# Editing a minibinder against an EVE domain protein

The target is an EVE domain-containing protein from Gemmatimonadetes. Its binding site consists mostly of loops, with many acidic side chains interspersed with histidines and other aromatic rings.

Target sequence: MPVEITGYWLAKTEPHVYSIDDLARDGETEWDGVRNYQVRNFMRDRMNPGEKILVYHSNTRVLGVYGVAEVVGPAHPDSTQFDPDSHHFDPKSSREEPRWWCPDFRYVETFGTPVTRQMMKETAGLEAINVMKRGMRLSVMPVTEEEFEIILRLGRGE

The starting design is a helical minibinder of 93 residues: QDEERRILRGYSLEELFDLAKAARYRIALEEDYDPGSPEEVREARELYEELSRQPAFEEVHYALAKALRAFRRERRRAGLPEHSRAAFREYLA

The predicted pose of the binder on its target:
């Protein structure tokens, strides 16, 4: 699916595995476990330190954006690909030529009220946001600066 | 963290890592990447077909994913090897 790179991002995570609250507790985390080549290319080749990420909770009752993270440092090899006991082990990857790459994400803020998928659906300016497009399979995707600012204001109750 | 460990203590490490192997098959199908040799794919598929029928599969799968992430984080911060079944057994105890 073709998407325009903007410098603003949205990352989906299942909160049962890793939530915005887990990120707040940890301060910073490796954004490991991605096994989609397009998302890997975004993270390896297009993300720059300091760029902002909307953290979207998927596969849960209340779908939506729960907070904000920030890209830290350049991408590096994803550590889970080498662990034979990981859900994300890749026996064909090697340390000499790693297939999977990811940056770290740093916690920025948790919204007082999540910006739910329903709220986004009803909000002018979010009609074309990638996360709501039919058939969108990417767990990390660009959003426009305008979309980011709209969601940020909604999450902050502004 | 304590809740995930409590859930996982009900299973042997072999059962847990078979579940992780089964989850790899599902991820590979969804992401359309080559997860290993034909034999490894067949083995993982068979595990997935067997294990996904169990009512607790999703709960244990998520608990395991979360516990492994926390365990590896602790190992990394301590400068210790992240890939140790013996250490993970102790982590769950």
């Amino acid at each position: 699916m073709p998407v325009e790179i903007t410098g603003y991002w949205l990352a989906k995570t299942e909160p049962h595995v890793y939530s915005i609250d887990d990120l707040a507790r940890d301060g910073e985390t490796e954004w490991d476990g991605v096994r989609n080549y397009q998302v890997r290319n975004f993270m390896r080749d297009r993300m720059n330190p300091g760029e902002k990420i909307l953290v979207y909770h998927s596969n849960t009752r209340v779908l939506g954006v729960y907070g904000v993270a920030e890209v830290v440092g350049p991408a590096h090899p994803d550590s889970t690909q080498f662990d034979p006991d990981s859900h994300h082990f890749d026996p064909k990857s090697s340390r000499e030529e790693p297939r999977w790459w990811c940056p770290d994400f740093r916690y920025v803020e948790t919204f007082g009220t999540p910006v739910t998928r329903q709220m986004m659906k009803e909000t002018a300016g979010l009609e074309a946001i990638n996360v709501m497009k039919r058939g969108m399979r990417l767990s990390v995707m660009p959003v426009t600066e305008e979309e980011f600012e709209i969601i940020l204001r909604l999450g902050r109750g502004e | 963290q304590d809740e995930e460990r409590r859930i996982l203590r009900g299973y042997s490490l072999e059962e847990l890592f078979d579940l992780a192997k089964a989850a790899r098959y599902r991820i590979a199908l969804e992401e359309d990447y080559d997860p290993g040799s034909p034999e490894e794919v067949r083995e993982a598929r068979e595990l997935y077909e067997e294990l996904s029928r169990q009512p607790a599969f999703e709960e244990v799968h998520y608990a395991l994913a979360k516990a492994l992430r926390a365990f590896r984080r602790e190992r990394r911060r301590a400068g210790l090897p992240e890939h140790s079944r013996a250490a993970f057994r102790e982590y769950l105890a």

All structures and outcomes here come from a model's predictions rather than from measurements. Each trial edits the best design so far, and edited positions always belong to the binder.

## Trial 1: R to Q at position 69

What happens when this arginine in helix 4 becomes shorter and neutral?

Result: Predicted affinity decreases. On the target, the arginine lies against Y18, hydrogen bonds to T29 and the E30 backbone, and forms a salt bridge with D32. Glutamine cannot make that bridge, which may explain why the model finds no reliable placement for the binder.

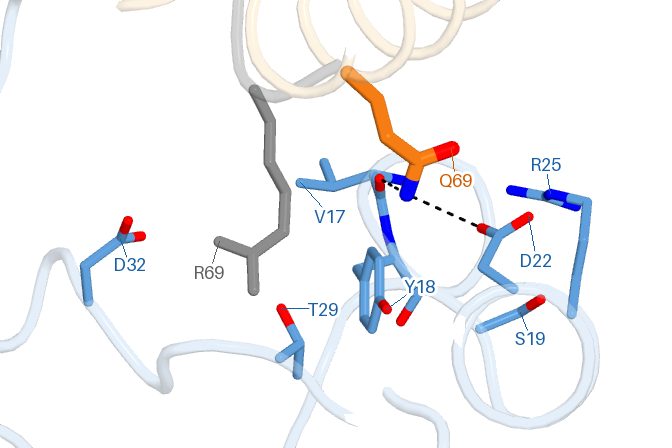
R to Q at position 69 near target Y18, T29 and D32, with the old side chain gray, the new one orange and target residues blue. In every panel, a dashed line is a polar contact in that particular model; the discussion ignores those that don't recur across predictions.

## Trial 2: Y to W at position 33, H to M at 61, K to R at 66

How does a larger loop ring fare alongside two edits in helix 4?

Result: The design is more likely to bind, by the model, and all three edits carry forward. Tryptophan keeps tyrosine's contacts with target R35 and W100, exchanges Y37 for H88 and F89, and hydrogen bonds to D90. Binder I27 also gains target H88.

Methionine bonds to target H87 through its backbone, replacing histidine's contacts. Arginine retains the salt bridge to target D22 and adds hydrogen bonds to the H16 and V17 backbones, despite sitting near the positive R25. This trial alone cannot divide the credit.

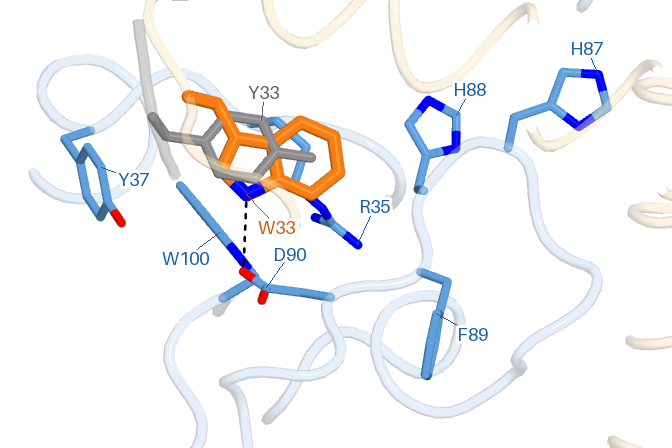
Y to W at position 33 among target R35, Y37, H88, F89, D90 and W100.

## Trial 3: R to D at position 69

What does reversing the charge do here?

Result: Predicted affinity decreases sharply, and the binder has no dependable pose. Aspartate is probably too short to reproduce arginine's hydrogen bonds, and it would face target D32 with a like charge.

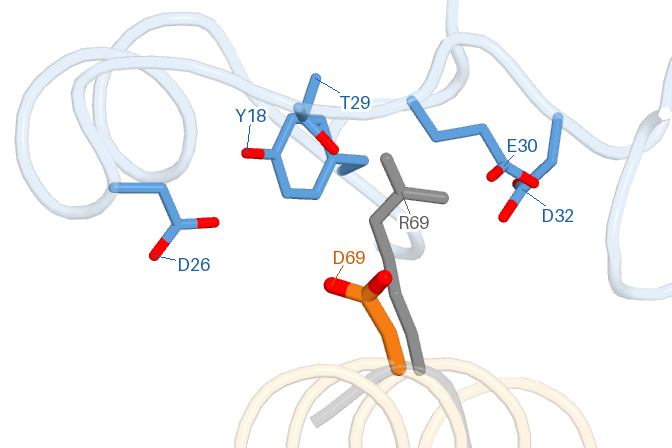
R to D at position 69, overlaid on the earlier pose near target Y18, T29, E30 and D32.

## Trial 4: F to S at position 17, L to K at 68, R to Y at 85

What follows from changing three neighbours of target D85?

Result: These edits are expected to reduce affinity greatly. Beforehand, phenylalanine rests against target D85, leucine grazes it and arginine pairs with its charge. The variant cannot be placed reliably, plausibly because it gives up both packing and a salt bridge.

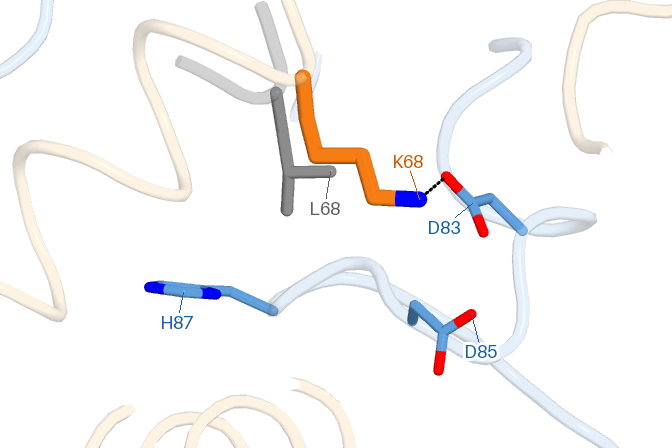
L to K at position 68 near target D83, D85 and H87.

## Trial 5: Q to R at position 1, A to K at 20, R to H at 72

How does the design respond to redistributed positive charge?

Result: It is far less likely to bind, by the model, and its pose is uncertain. Lysine may crowd target H87, where the small alanine fits, while histidine probably forfeits arginine's salt bridge to target D83. Position 1 has no steady contact to lose.

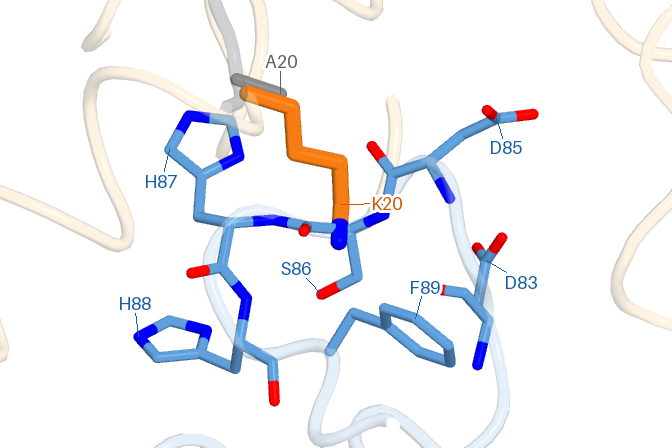
A to K at position 20, overlaid on the earlier pose near target D85, S86 and H87.

## Trial 6: W to Y at position 33

What happens if only the original tyrosine is restored?

Result: Predicted affinity decreases. Tyrosine still meets target R35 and W100 but loses H88, F89 and the hydrogen bond to D90. Binder I27 and E31 also lose packing. This isolates a benefit of tryptophan, whose broader ring and NH group seem to suit this patch.

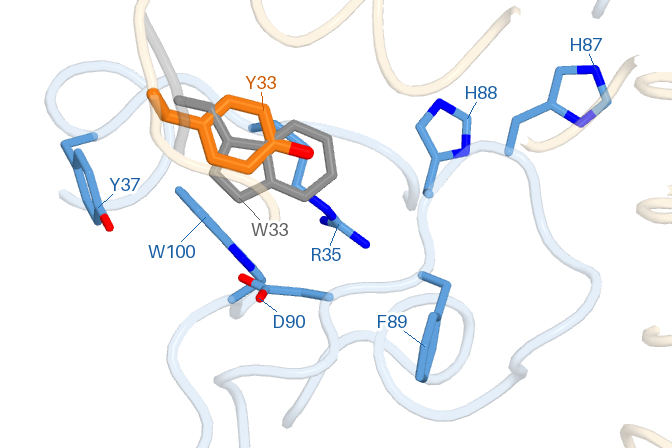
W to Y at position 33 among target R35, H88, F89, D90 and W100.

## Trial 7: F to H at position 17, E to F at 31, W to S at 33

What comes of rearranging the aromatic side chains?

Result: A large drop in affinity is predicted, with no trustworthy pose. Serine offers little of tryptophan's surface, phenylalanine cannot make glutamate's hydrogen bond to target N36, and histidine changes the ring beside target D85. Any of these could contribute.

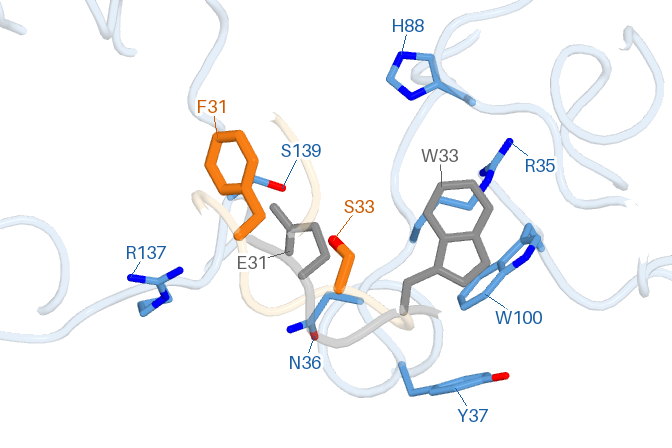
W to S at position 33 and E to F at 31 near target R35, N36 and W100.

## Trial 8: A to Y at position 20, I to E at 27, E to W at 40

How do two large rings and a relocated acid fare?

Result: The model finds binding much less likely and settles on no clear pose. Tyrosine may be too bulky beside target H87, and glutamate puts charge where isoleucine nestles against target R35, H87 and H88. Tryptophan also alters a neighbour of target P91.

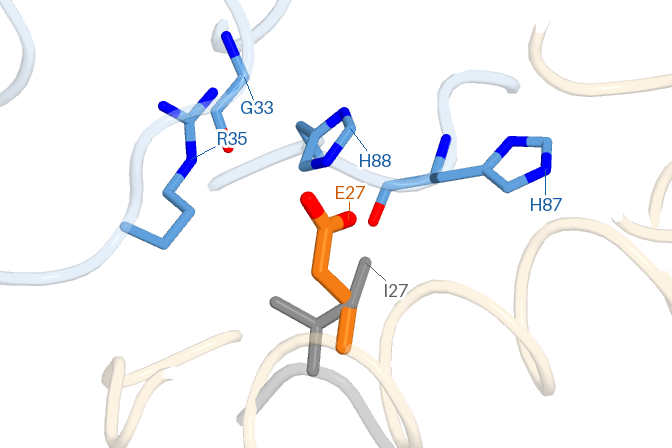
I to E at position 27, overlaid on the earlier pose near target R35, H87 and H88.

## Trial 9: A to S at position 20

What does adding a hydroxyl do in helix 2?

Result: The edit is expected to enhance affinity and joins the best design so far. Alanine simply touches target H87, whereas serine hydrogen bonds to it and to the target's D85 backbone. These bonds, gained with little bulk, apparently outweigh a lost one between binder E82 and target S79.

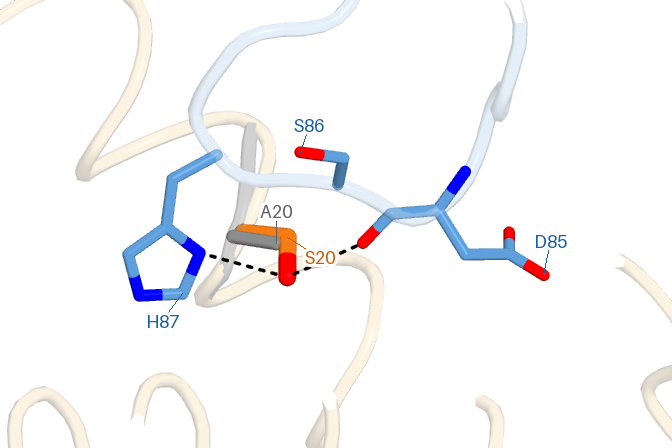
A to S at position 20 beside target D85, S86 and H87.

## Trial 10: D to W at position 34, A to R at 65, R to H at 69

What if arginine moves back one helical turn while the loop gains a ring?

Result: Predicted affinity falls steeply, leaving the pose unresolved. The edits remove the side chains that form salt bridges with target K92 and D32. The new arginine may also lack room where alanine brushes target V17 and H87.

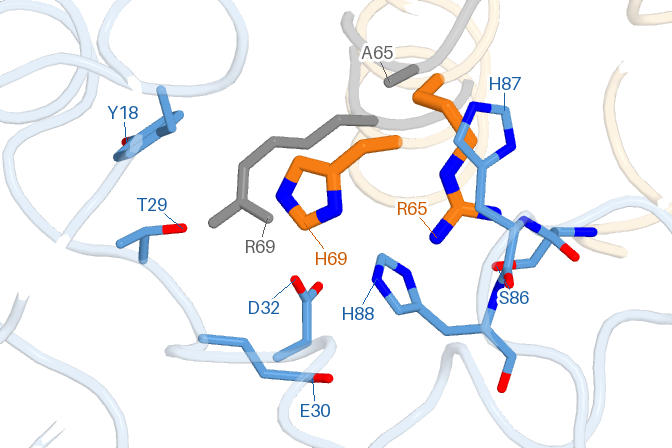
R to H at position 69 and A to R at 65, overlaid on the earlier pose near target Y18, D32 and H87.

## Trial 11: E to Q at position 30, E to D at 31

How do two conservative edits in helix 2 fare?

Result: The design is far less likely to bind, by the model. Position 30 trades its backbone hydrogen bond with target R137 for a bond to the target's T60 backbone. Position 31 leaves target R35 and N36 and only skims R137. The changed partners suggest that the binder has shifted.

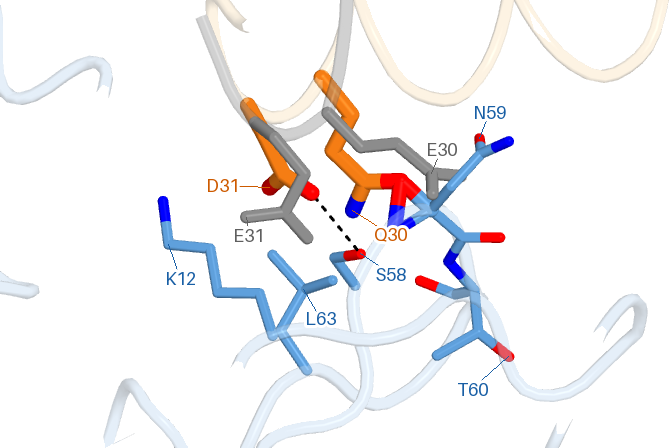
E to D at position 31 and E to Q at 30, with the old binder overlaid on the new pose near target S58, N59 and T60.

## Trial 12: E to D at position 31, E to Q at 50

What does the same aspartate do with a different companion?

Result: Predicted affinity is essentially unchanged, and neither edit is kept. Aspartate sits against target R35 and N36 without glutamate's hydrogen bond, while position 50 has no steady contact either way. Aspartate thus seems tolerated, pointing to glutamine 30 or the combination as the trouble in trial 11.

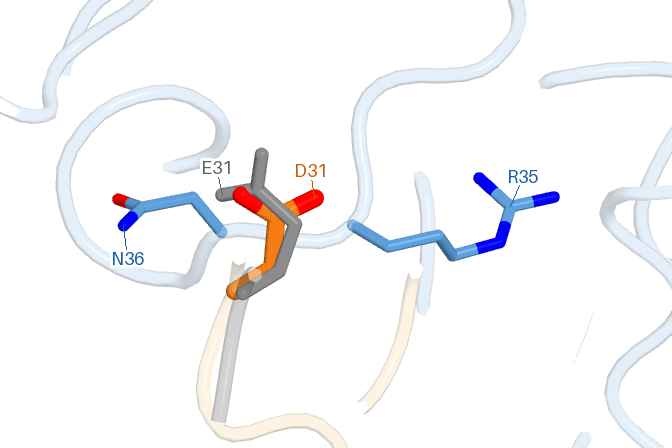
E to D at position 31 beside target R35 and N36.

## Trial 13: R to N at position 85

What happens when a short amide replaces this arginine in helix 5?

Result: This single edit is expected to reduce affinity greatly. Arginine lies along target D85 and forms a salt bridge with it. Asparagine has neither the reach nor the charge, a likely reason that no convincing pose emerges.

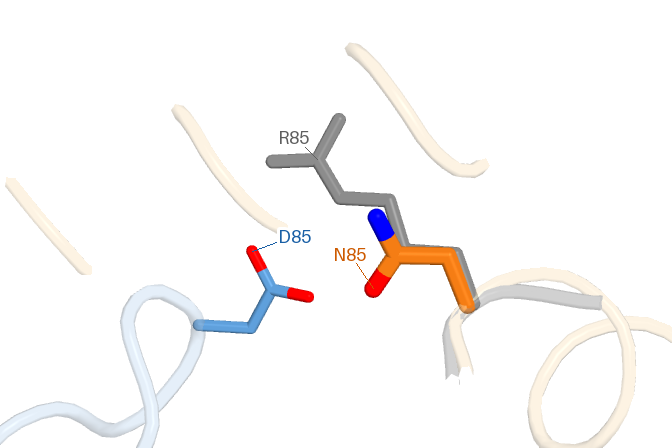
R to N at position 85, overlaid on the earlier pose beside target D85.

## Trial 14: E to D at position 31, L to M at 68

How does the aspartate fare with a methionine in helix 4?

Result: Predicted affinity increases, and both edits carry forward. Aspartate again rests against target R35 and N36, and methionine settles onto target D85, which leucine hardly reaches. Binder R72 gains contact with target T80, and binder E82 regains its bond to target S79. Given trial 12, the flexible methionine is the likelier cause, although it is not tested alone.

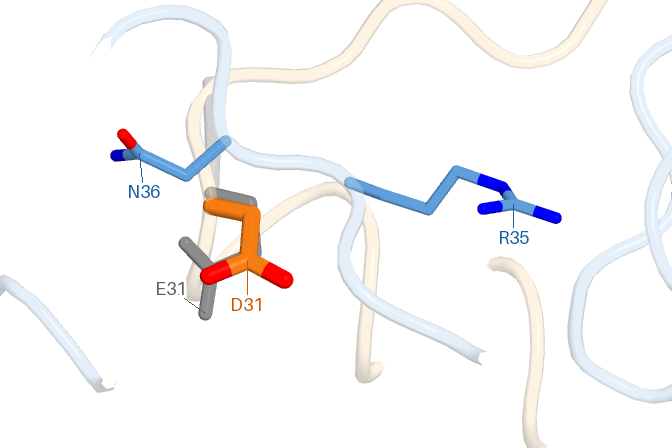
E to D at position 31 next to target R35 and N36.

## Trial 15: G to V at position 36, M to H at 68, R to H at 73

What do a loop valine and two histidines bring?

Result: Binding becomes much less likely, by the model. Valine touches target P91 in place of glycine's backbone bond to target K92. Histidine 68 moves from target D85 to D83 and S86. Histidine 73 hydrogen bonds to target D26 but lacks arginine's salt bridge. Elsewhere, binder I27 and D31 lose target R35, and binder W33 loses its bond to target D90. The new contacts, including a salt bridge from binder R72 to target E30, apparently do not compensate.

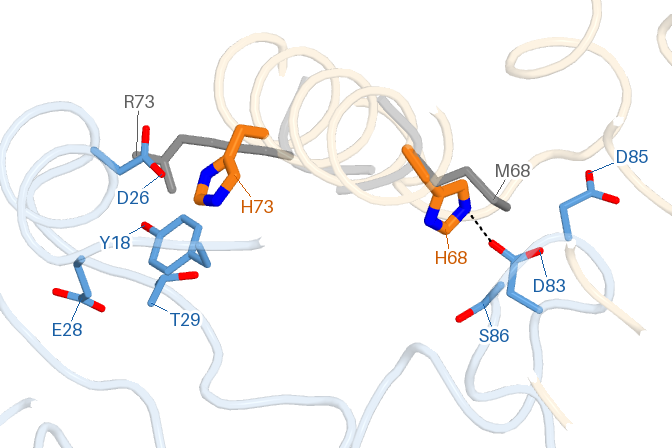
R to H at position 73 and M to H at 68 near target D26, E28, D83, D85 and S86.

## Trial 16: D to P at position 31, F to V at 57, Y to R at 62

What follows from adding a proline and replacing two rings?

Result: Modelled affinity decreases greatly, with no reliable pose. Tyrosine hydrogen bonds to target E14 and N59 and leans on H16 and V17, a fit arginine may not match. Proline could distort helix 2, and valine could disturb the binder's own packing, since position 57 has no steady target contact.

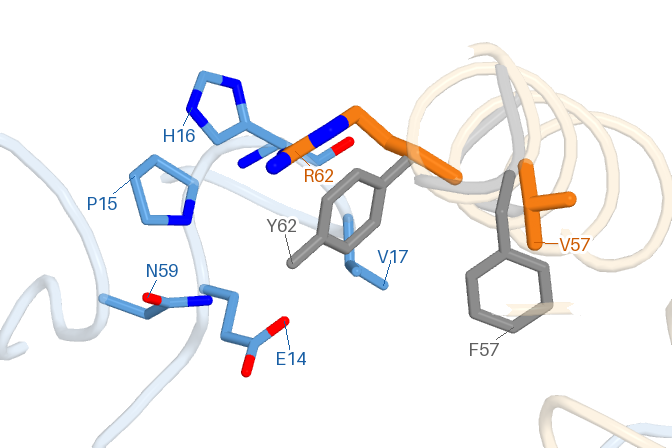
Y to R at position 62 and F to V at 57, overlaid on the earlier pose near target E14, H16, V17 and N59.

## Trial 17: E to Q at position 30, W to Y at 33

How do these two edits behave together?

Result: They are expected to reduce affinity substantially. Glutamine preserves the backbone bond to target R137. Tyrosine bonds to the target's F89 backbone but loses the H88 contact and the D90 hydrogen bond, and binder G36 and R72 each lose a contact. The direction agrees with trial 6, though the contacts leave glutamine's role unexplained.

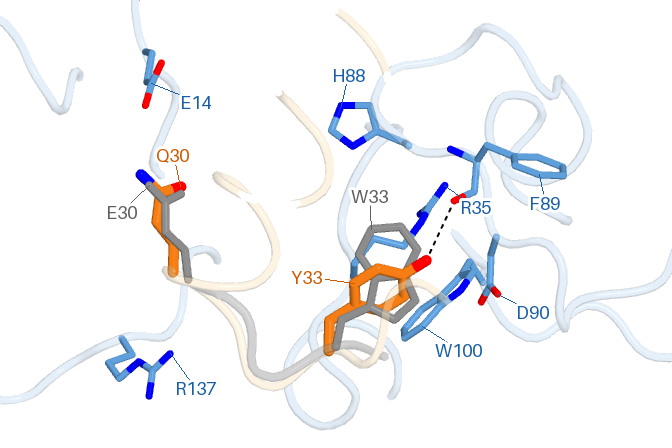
W to Y at position 33 and E to Q at 30 near target R35, F89, D90, W100 and R137.

## Trial 18: Y to R at position 62, R to K at 72, R to M at 85

What happens when one arginine is added and two are replaced?

Result: Predicted affinity drops markedly, and the pose is uncertain. Methionine cannot form a salt bridge with target D85, echoing trial 13. Losing tyrosine's bonds to target E14 and N59 may add to the cost, and lysine may pair differently with target D32.

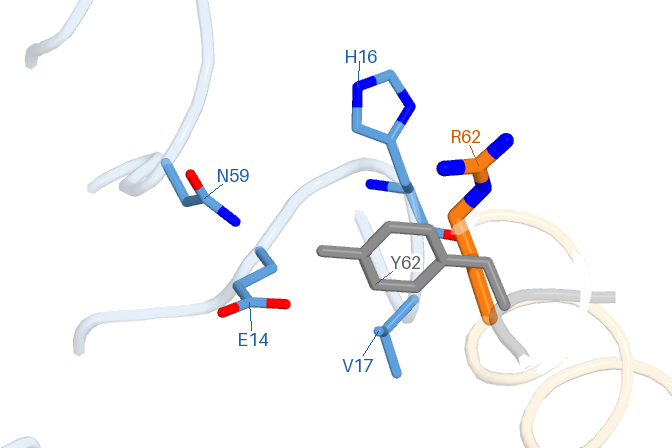
Y to R at position 62, overlaid on the earlier pose near target E14, H16, V17 and N59.

## The resulting design

The overall best comes from trial 14: QDEERRILRGYSLEELFDLSKAARYRIALEDDWDPGSPEEVREARELYEELSRQPAFEEVMYALARAMRAFRRERRRAGLPEHSRAAFREYLA

It is far more likely to bind than the starting design, by the model. It carries A to S at position 20, E to D at 31, Y to W at 33, H to M at 61, K to R at 66 and L to M at 68.

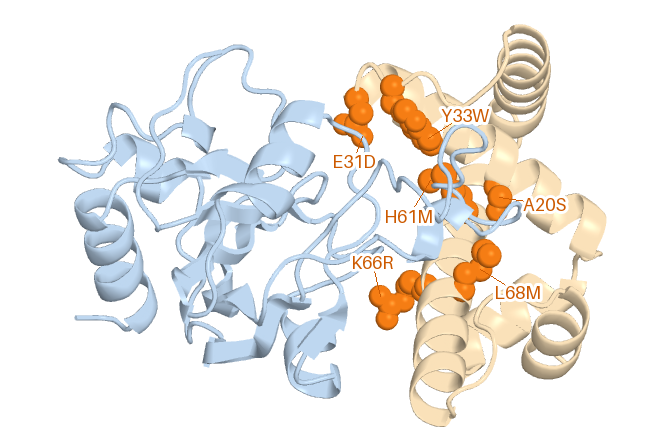
The final complex, with the target pale blue, the binder pale orange and side chains that differ from the start as orange spheres.

## What this target wants from a binder

The predictions favor long, positive side chains facing the target's acids. Single edits support binder R69 against target D32 and binder R85 against target D85. Binder R66, R72, R73 and R76 extend this pattern, with less direct evidence.

Along the target loop from D85 to D90, they favor a small hydrogen-bonding serine at position 20, tryptophan over tyrosine at 33, and probably methionine at 68. Binder F17 and I27 supply nonpolar packing, while binder Y62 combines a ring with hydrogen bonds on a separate patch. Either acid appears acceptable at 31.

The predictions argue against shortening and neutralizing the arginines at 69 and 85, reversing the charge at 69, or shrinking the ring at 33. Bulk at 20, glutamine at 30, arginine at 62, and lysine or histidine at 68 also look unfavorable, though each appears only alongside other edits.